# Designing a minibinder against a sigma factor sensor

A binder at this site has to cover greasy methionine, leucine and phenylalanine side chains that lie among charged glutamates, lysines and arginines. The chemical problem is to bury the former without stranding the latter away from water or a partner. The target is a sensor of an ECF-type sigma factor from Bacteroidota, and the binder is a three-helix protein of 78 residues. Every effect reported here comes from a computer's assessment of a predicted structure, so neither structures nor outcomes are measured.

Target sequence: MKKVFGTIFFLMAMVAIAGSQERKVQSPEVVQRMKAEKISFISARLDLTTDEAQVFWPVYNEFERKKLELEKKRMELELKTNRKTELPGDEELKKINDEYIATFTEEARLMQDYNKQFLKVLSIQKTVKLYEFERKFRLHMLQEFRHREQSKSDRPAVRKGTDAP

Starting binder: MTEKEKDLLQALKDVYEDLKEAYANGGDKDEIAKVLDEIFEVIKEFNEYVASVNDEEFEEIFADKAFRILELLMLLYD

Co-folded model of the target and the binder:
């Protein structure tokens, strides 16, 4: 019973994401906890020094914010062509499509710019591993969700509702 | 790619379409909460699948796509 507190924080984050109706109190805490977990996960695996971490994390967080804004922009452009109302005419549709394609060009430019900034702080080896560990962090969070769901399933909970004989 | 893996990726696409619908309707918090329920059900199916199948490439692709949807949901909550 000695290593429960870390799991409790993960469970609280996943519950808050899963549908808290009191978002304003829990959303800032959940976001901060997810950021702290990401910082801990990546910092430990990259063996970041204190000096590296102090410069790296503000740059990385800005990079991630900018990428997310591009994804939101793509979603907004898709809605202009995906709604059940009348489709735009060919000229406006061309403009929307050009903007959509441009978001990918901008994302590539963003990645190049921030890769240069990362290399000013991190070795090339740490920078390459950063991209690997980013992919692994997302899987790590889903695996923590699985552990939470397995704990629920292990409890003896009888659900009535089957009509099959 | 297996048929089940295609189904799981399609389920993520369906969640993303529902997210776009919720956003187009003004980002109502109740609608966003329903989309959160949807993606957690898909993640649950994914976790059940990967408990018995070892496909690292699929797992990373799914996790990347699923978590990007979660990040958009968190952005729209705020």
């Amino acid at each position: 019973m000695k290593k429960v507190f870390g799991t409790i924080f993960f469970l609280m984050a996943m519950v808050a994401i899963a549908g808290s109706q009191e978002r304003k109190v829990q959303s800032p805490e959940v976001v901060q906890r997810m950021k702290a977990e990401k910082i801990s996960f990546i910092s430990a695996r990259l063996d970041l020094t204190t000096d590296e971490a102090q410069v790296f994390w503000p740059v990385y967080n800005e990079f991630e914010r900018k990428k997310l804004e591009l994804e939101k922009k793509r979603m907004e452009l898709e809605l202009k062509t995906n709604r059940k109302t009348e489709l735009p005419g060919d000229e406006e549709l061309k403009k929307i499509n050009d903007e959509y394609i441009a978001t990918f060009t901008e994302e590539a430019r963003l990645m190049q710019d921030y890769n240069k900034q990362f290399l000013k702080v991190l070795s090339i080896q740490k920078t390459v591993k950063l991209y690997e560990f980013e992919r692994k962090f997302r899987l790590h969070m889903l695996q923590e969700f699985r552990h939470r769901e397995q704990s629920k399933s292990d409890r003896p909970a009888v659900r009535k509702g089957t009509d099959a004989p | 790619m297996t048929e089940k893996e295609k189904d799981l990726l399609q389920a993520l696409k369906d969640v993303y379409e529902d997210l776009k619908e919720a956003y187009a309707n003004g980002g109502d918090k109740d609608e966003i909460a329903k989309v959160l329920d949807e993606i957690f059900e898909v993640i649950k199916e994914f976790n059940e699948y990967v408990a018995s199948v070892n496909d690292e490439e699929f797992e990373e692709i799914f996790a990347d796509k699923a978590f990007r949807i979660l990040e958009l949901l968190m952005l729209l909550y705020d």

Mutant 1. With glutamine in place of the binder's Lys29, computed binding is essentially unchanged. The lysine, on helix 2, rests against target Arg23, bringing like charges together, while glutamine makes no lasting contact. Relief from repulsion may offset the lost packing and a hydrogen bond that disappears between binder Glu17 and target Asn82. The starting binder remains the best design so far.

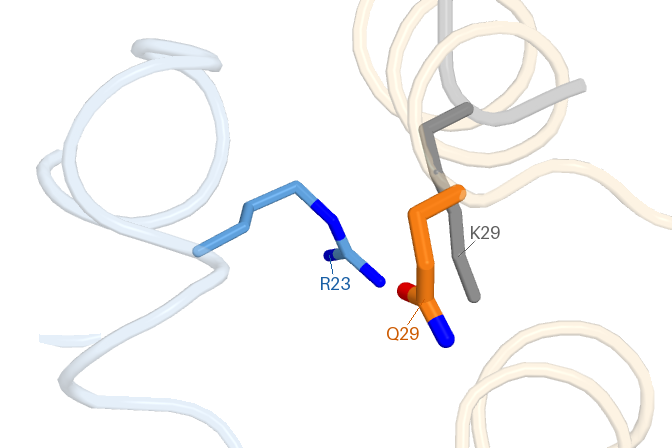
Glutamine in place of Lys29 near target Arg23, with the old side chain gray, the new one orange and target residues blue. In every panel, a dashed line is a polar contact in that particular model; the description keeps to bonds found in a majority of the models.

Mutant 2. Lysine in place of Tyr77 is predicted to impair binding severely. This helix 3 tyrosine lies against target Arg23, and without it no reliable binding mode emerges. An aromatic ring makes a good neighbour for arginine, whereas lysine would probably repel it. Tyr77 stays.

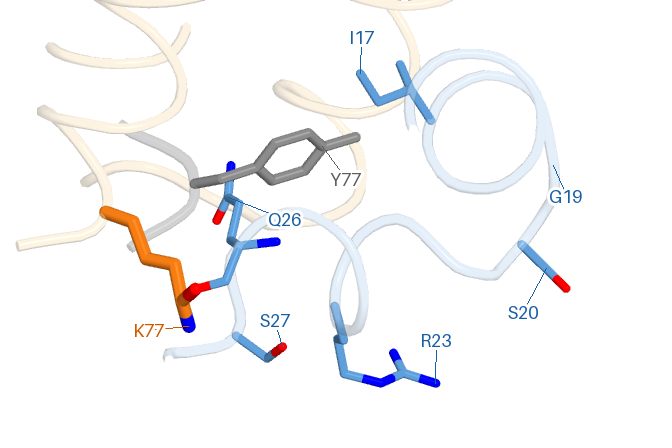
Lysine in place of Tyr77, with target Arg23, Gln26 and Ser27.

Mutant 3. Asparagine replaces Ala24, glutamine replaces Glu71 and alanine replaces Leu72, and computed binding goes down sharply. In the starting binder, Ala24 touches target Leu79, Glu71 forms a salt bridge with target Arg138, and Leu72 leans on the target's Glu71 and Lys72. The mutant cannot be placed with confidence. Any of these losses could be responsible, and all three substitutions are dropped.

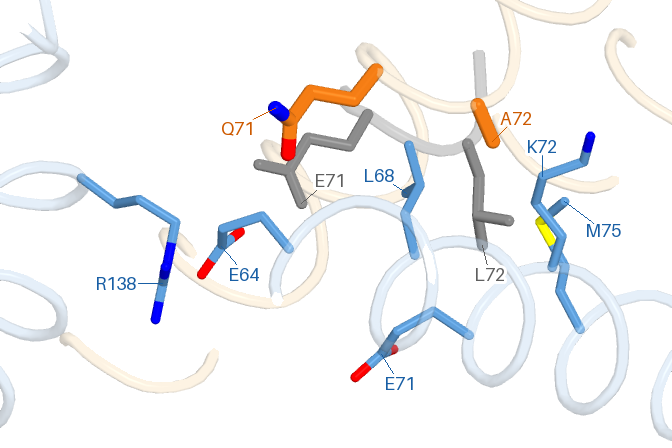
Glutamine in place of Glu71 and alanine in place of Leu72, with target Glu71, Lys72 and Arg138.

Mutant 4. With aspartate in place of Lys44 and tyrosine in place of Phe67, the predicted effect is positive. Phe67, on helix 3, contacts target Arg138 and Met141. As the binder shifts, tyrosine keeps these partners and adds target Met34 and Phe137. Asp44 only grazes target Val15, where lysine had no partner. The better-enclosed ring is a plausible cause, though neither substitution is tested alone. This becomes the best design so far.

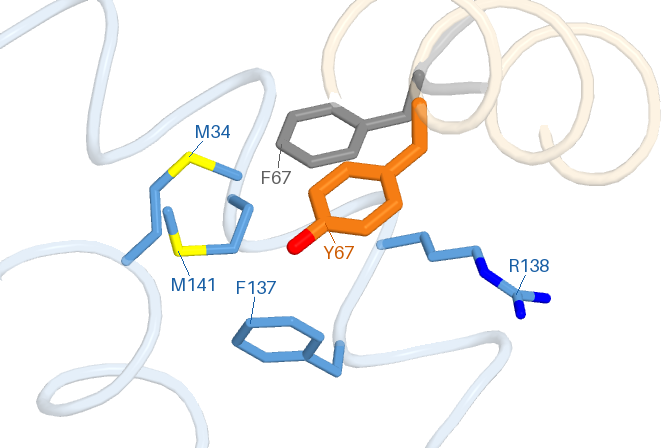
Tyrosine in place of Phe67, with target Met34, Phe137, Arg138 and Met141.

Mutant 5. Tryptophan in place of the binder's Glu71 sends computed binding far down. In the current arrangement, the glutamate lies against target Leu68 and close to the like charge of target Glu64. Removing that repulsion might seem helpful, but no dependable complex is predicted, perhaps because the bulky ring does not fit. Glu71 is kept.

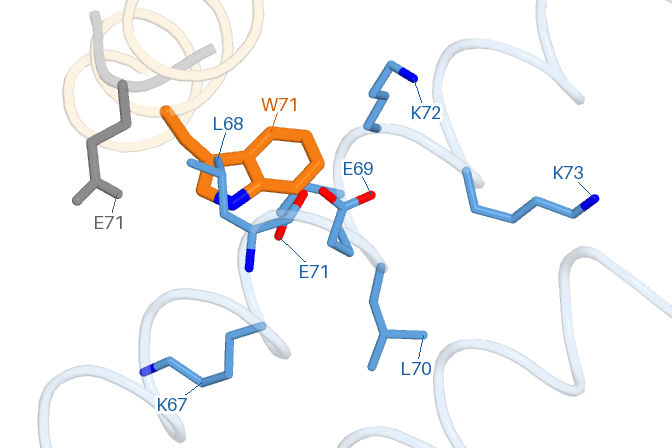
Tryptophan in place of Glu71, overlaid on the earlier pose, with target Leu68 and its neighbours.

Mutant 6. For alanine in place of Phe40, the predicted effect is strongly negative. Phe40 extends from helix 2 to meet target Phe145, and the mutant has no convincing placement. A methyl group presumably cannot replace the nonpolar surface of a ring, either at the interface or within the binder's own fold. Phe40 stays.

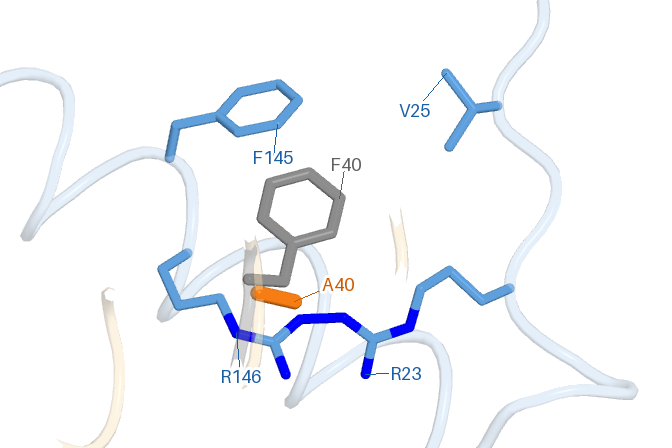
Alanine in place of Phe40, overlaid on the earlier pose, with target Val25 and Phe145.

Mutant 7. Threonine in place of Glu21 leaves computed binding about level. The helix 1 glutamate only brushes target Arg83, and threonine makes no persistent contact. Opposite charges this loosely associated probably contribute little. The substitution is not retained.

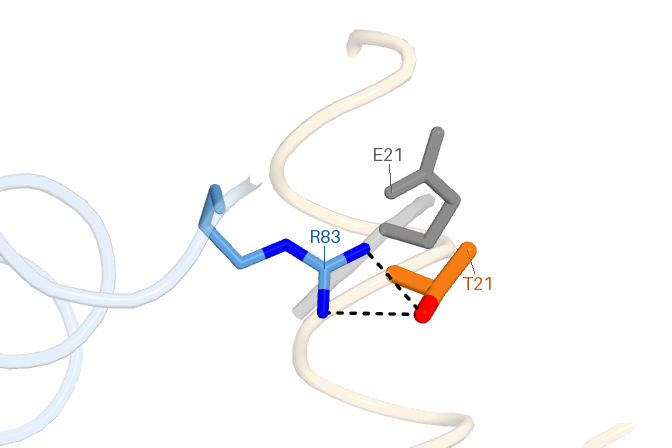
Threonine in place of Glu21, with target Arg83.

Mutant 8. Glutamine replaces Phe40, phenylalanine replaces Asp44 and threonine replaces Asp78, a combination predicted to impair binding greatly. The model finds no trustworthy arrangement. Asp44 scarcely reaches target Val15 and Asp78 has no regular partner, so suspicion falls on losing the ring that meets target Phe145. That agrees with mutant 6, although the other substitutions may contribute. None is kept.

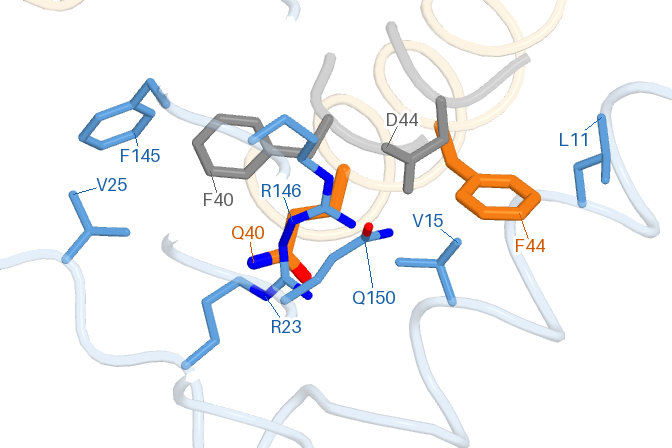
Glutamine in place of Phe40 and phenylalanine in place of Asp44, overlaid on the earlier pose, with target Val15, Val25 and Phe145.

Mutant 9. With glutamine in place of Glu59, computed binding goes up. The helix 3 glutamate hardly reaches target Leu139, but glutamine settles against it. A neutral amide is likely easier to shield from water beside a leucine than a charged carboxylate is. The binder also shifts, bringing its Ala24 against target Arg83 and its Phe40 against target Met12. This is now the best design so far.

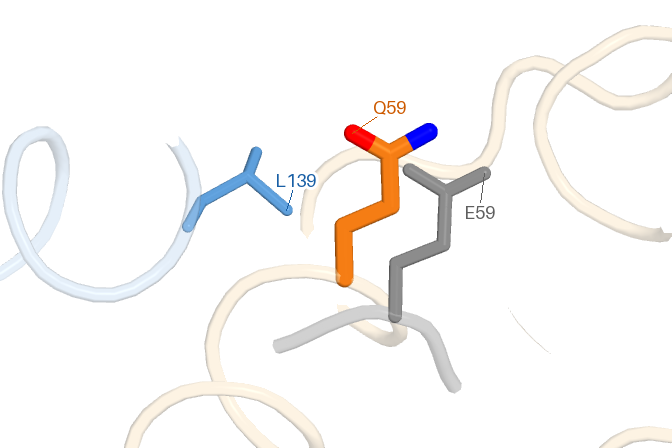
Glutamine in place of Glu59, with target Leu139.

Mutant 10. For tyrosine in place of Leu75, the predicted effect is neutral. The helix 3 leucine contacts target Leu68 and Lys72. Tyrosine keeps Leu68 and trades Lys72 for Glu69, with which it forms a hydrogen bond. As the binder moves, its Leu70 gains target Met34, but its Ala66 and Leu72 lose target Leu142 and Leu68, respectively. Gains and losses may cancel, and Leu75 remains.

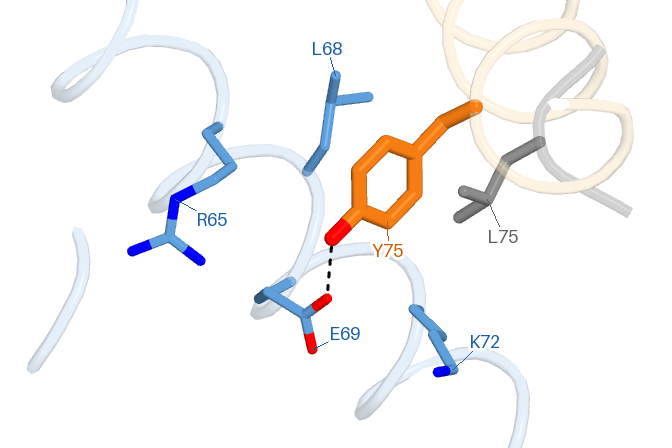
Tyrosine in place of Leu75, with target Leu68, Glu69 and Lys72.

Mutant 11. Arginine in place of Tyr23 is predicted to impair binding. The helix 1 tyrosine covers target Lys72, Met75, Glu76 and Leu79 and hydrogen bonds to Glu76. Arginine keeps Met75 and forms a salt bridge with Glu76, but sits near the positive Lys72. The binder shifts, and its Ala24 leaves target Leu79 and Arg83. Even with another new salt bridge, from binder Glu21 to target Lys84, charge pairing apparently cannot repay the lost packing. Tyr23 stays.

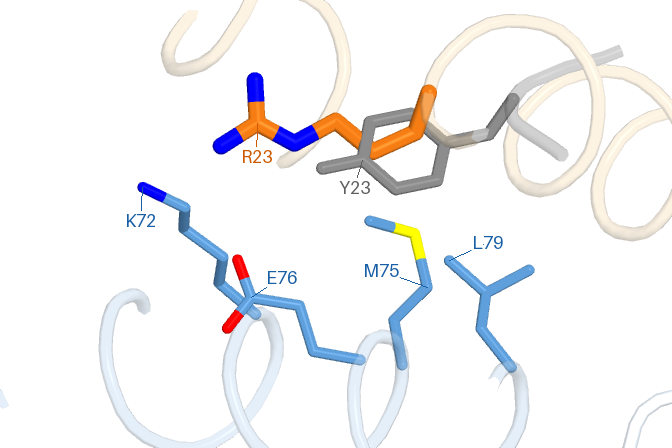
Arginine in place of Tyr23, with target Lys72, Met75, Glu76 and Leu79.

Mutant 12. With glutamate in place of Ala51, phenylalanine in place of Met74 and tyrosine in place of Leu75, computed binding goes up. Met74 touches target Val30 and Val31, and phenylalanine extends that coverage to Ser27 and Met34. Tyr75 again hydrogen bonds to target Glu69 and also meets Arg65, while Glu51 just skims target Arg146. The binder repositions, losing some packing elsewhere, but its Leu36 reaches target Val25 and its Glu71 pairs with target Lys38. Since Tyr75 alone made little difference, Phe74 is an attractive explanation, though it is not isolated. All three enter the best design so far.

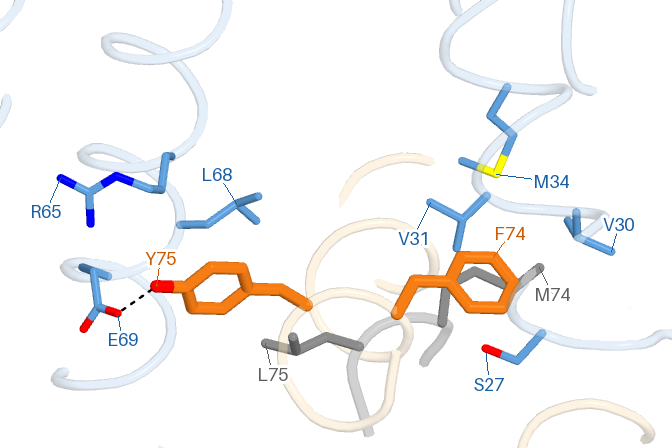
Phenylalanine in place of Met74 and tyrosine in place of Leu75, with target Val30, Val31, Met34, Arg65 and Glu69.

Mutant 13. With leucine in place of Ile43 and tyrosine in place of Glu71, the predicted effect is negative. Leucine preserves the isoleucine's contact with target Leu142. Tyrosine gives up the salt bridge to target Lys38 for glancing contacts, and the shifted binder loses packing at Phe40, Gln59 and Tyr67. As with tryptophan, a ring seems poorly suited to position 71, but Leu43 may share the blame. Both are discarded.

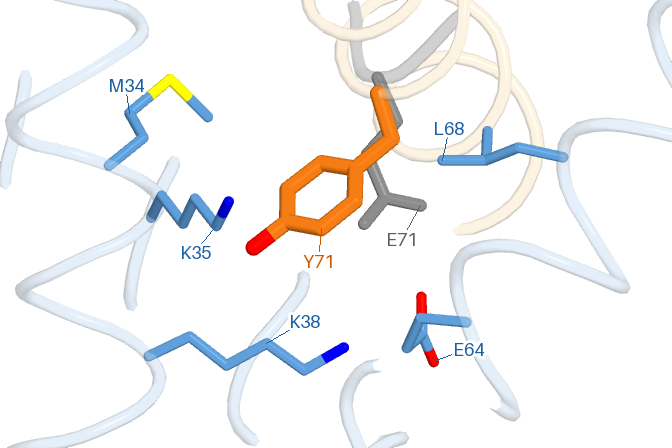
Tyrosine in place of Glu71, with target Met34, Lys38, Glu64 and Leu68.

Mutant 14. Computed binding goes down steeply with glutamate in place of Leu72. The leucine lies along the target's Glu71 and Lys72, and the mutant yields no credible complex. Charged residues have nonpolar stems, and covering them is probably this leucine's role, which neither glutamate nor the earlier alanine would fill well. Leu72 stays.

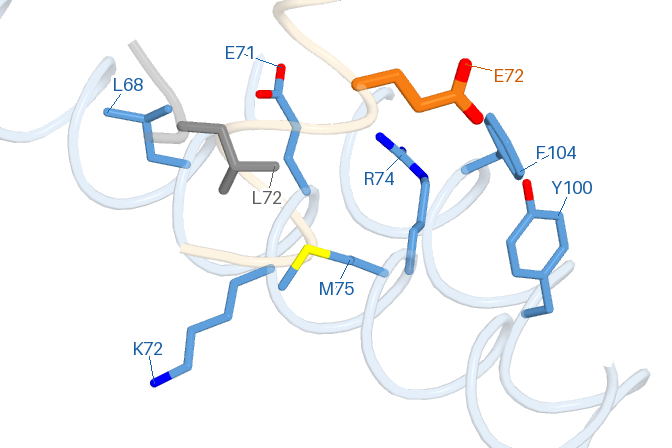
Glutamate in place of Leu72, overlaid on the earlier pose, with target Leu68, Glu71, Lys72 and Met75.

Mutant 15. Isoleucine replaces Leu36, aspartate replaces Glu38 and isoleucine replaces Ala63, which together are predicted to impair binding. Position 36 loses target Val25, and position 38 has no partner either way. Ile63 meets the same target residues as alanine: Arg138, Leu139 and Leu142. Its bulk may push the binder aside, since binder Phe46 and Gln59 leave target Leu139 and Phe40 leaves target Val25, but the causes cannot be separated. None is retained.

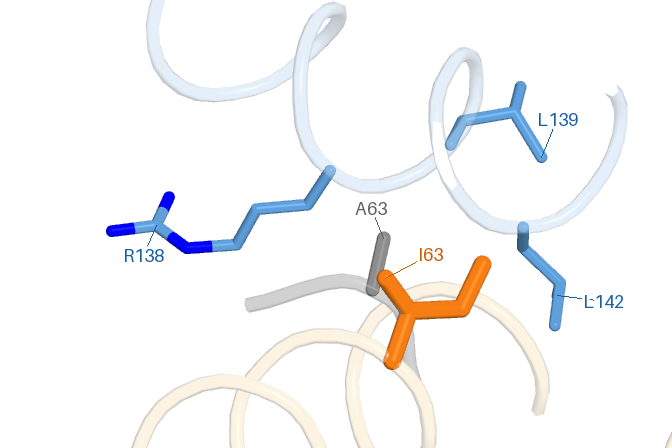
Isoleucine in place of Ala63, with target Arg138, Leu139 and Leu142.

The best design overall is mutant 12, carrying Asp44, Glu51, Gln59, Tyr67, Phe74 and Tyr75. Its interface is confidently modelled, and its predicted binding is far better than the starting binder's.

Final binder: MTEKEKDLLQALKDVYEDLKEAYANGGDKDEIAKVLDEIFEVIDEFNEYVESVNDEEFQEIFADKAYRILELLFYLYD

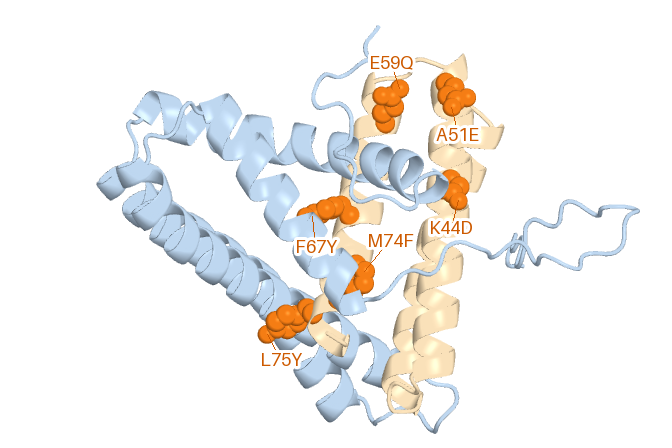
The final complex, with the target pale blue, the binder pale orange and side chains that differ from the start as orange spheres.

The predictions favor a binder that covers this target's nonpolar patches with rings: Phe40 on target Phe145, Tyr23 across target Met75 and Glu76, and probably Tyr67 and Phe74 around target Met34. They also favor leucine at binder position 72, neutral glutamine at 59 beside target Leu139 and, more tentatively, a small residue at 63. Glutamate suits position 71, where it finally pairs with target Lys38. Binder Lys20 and Asp64 form salt bridges with target Glu78 and Arg138, though neither is varied. The changes to avoid are removing the ring at 40, placing large rings at 71, and putting charges in place of Tyr23, Leu72 or Tyr77.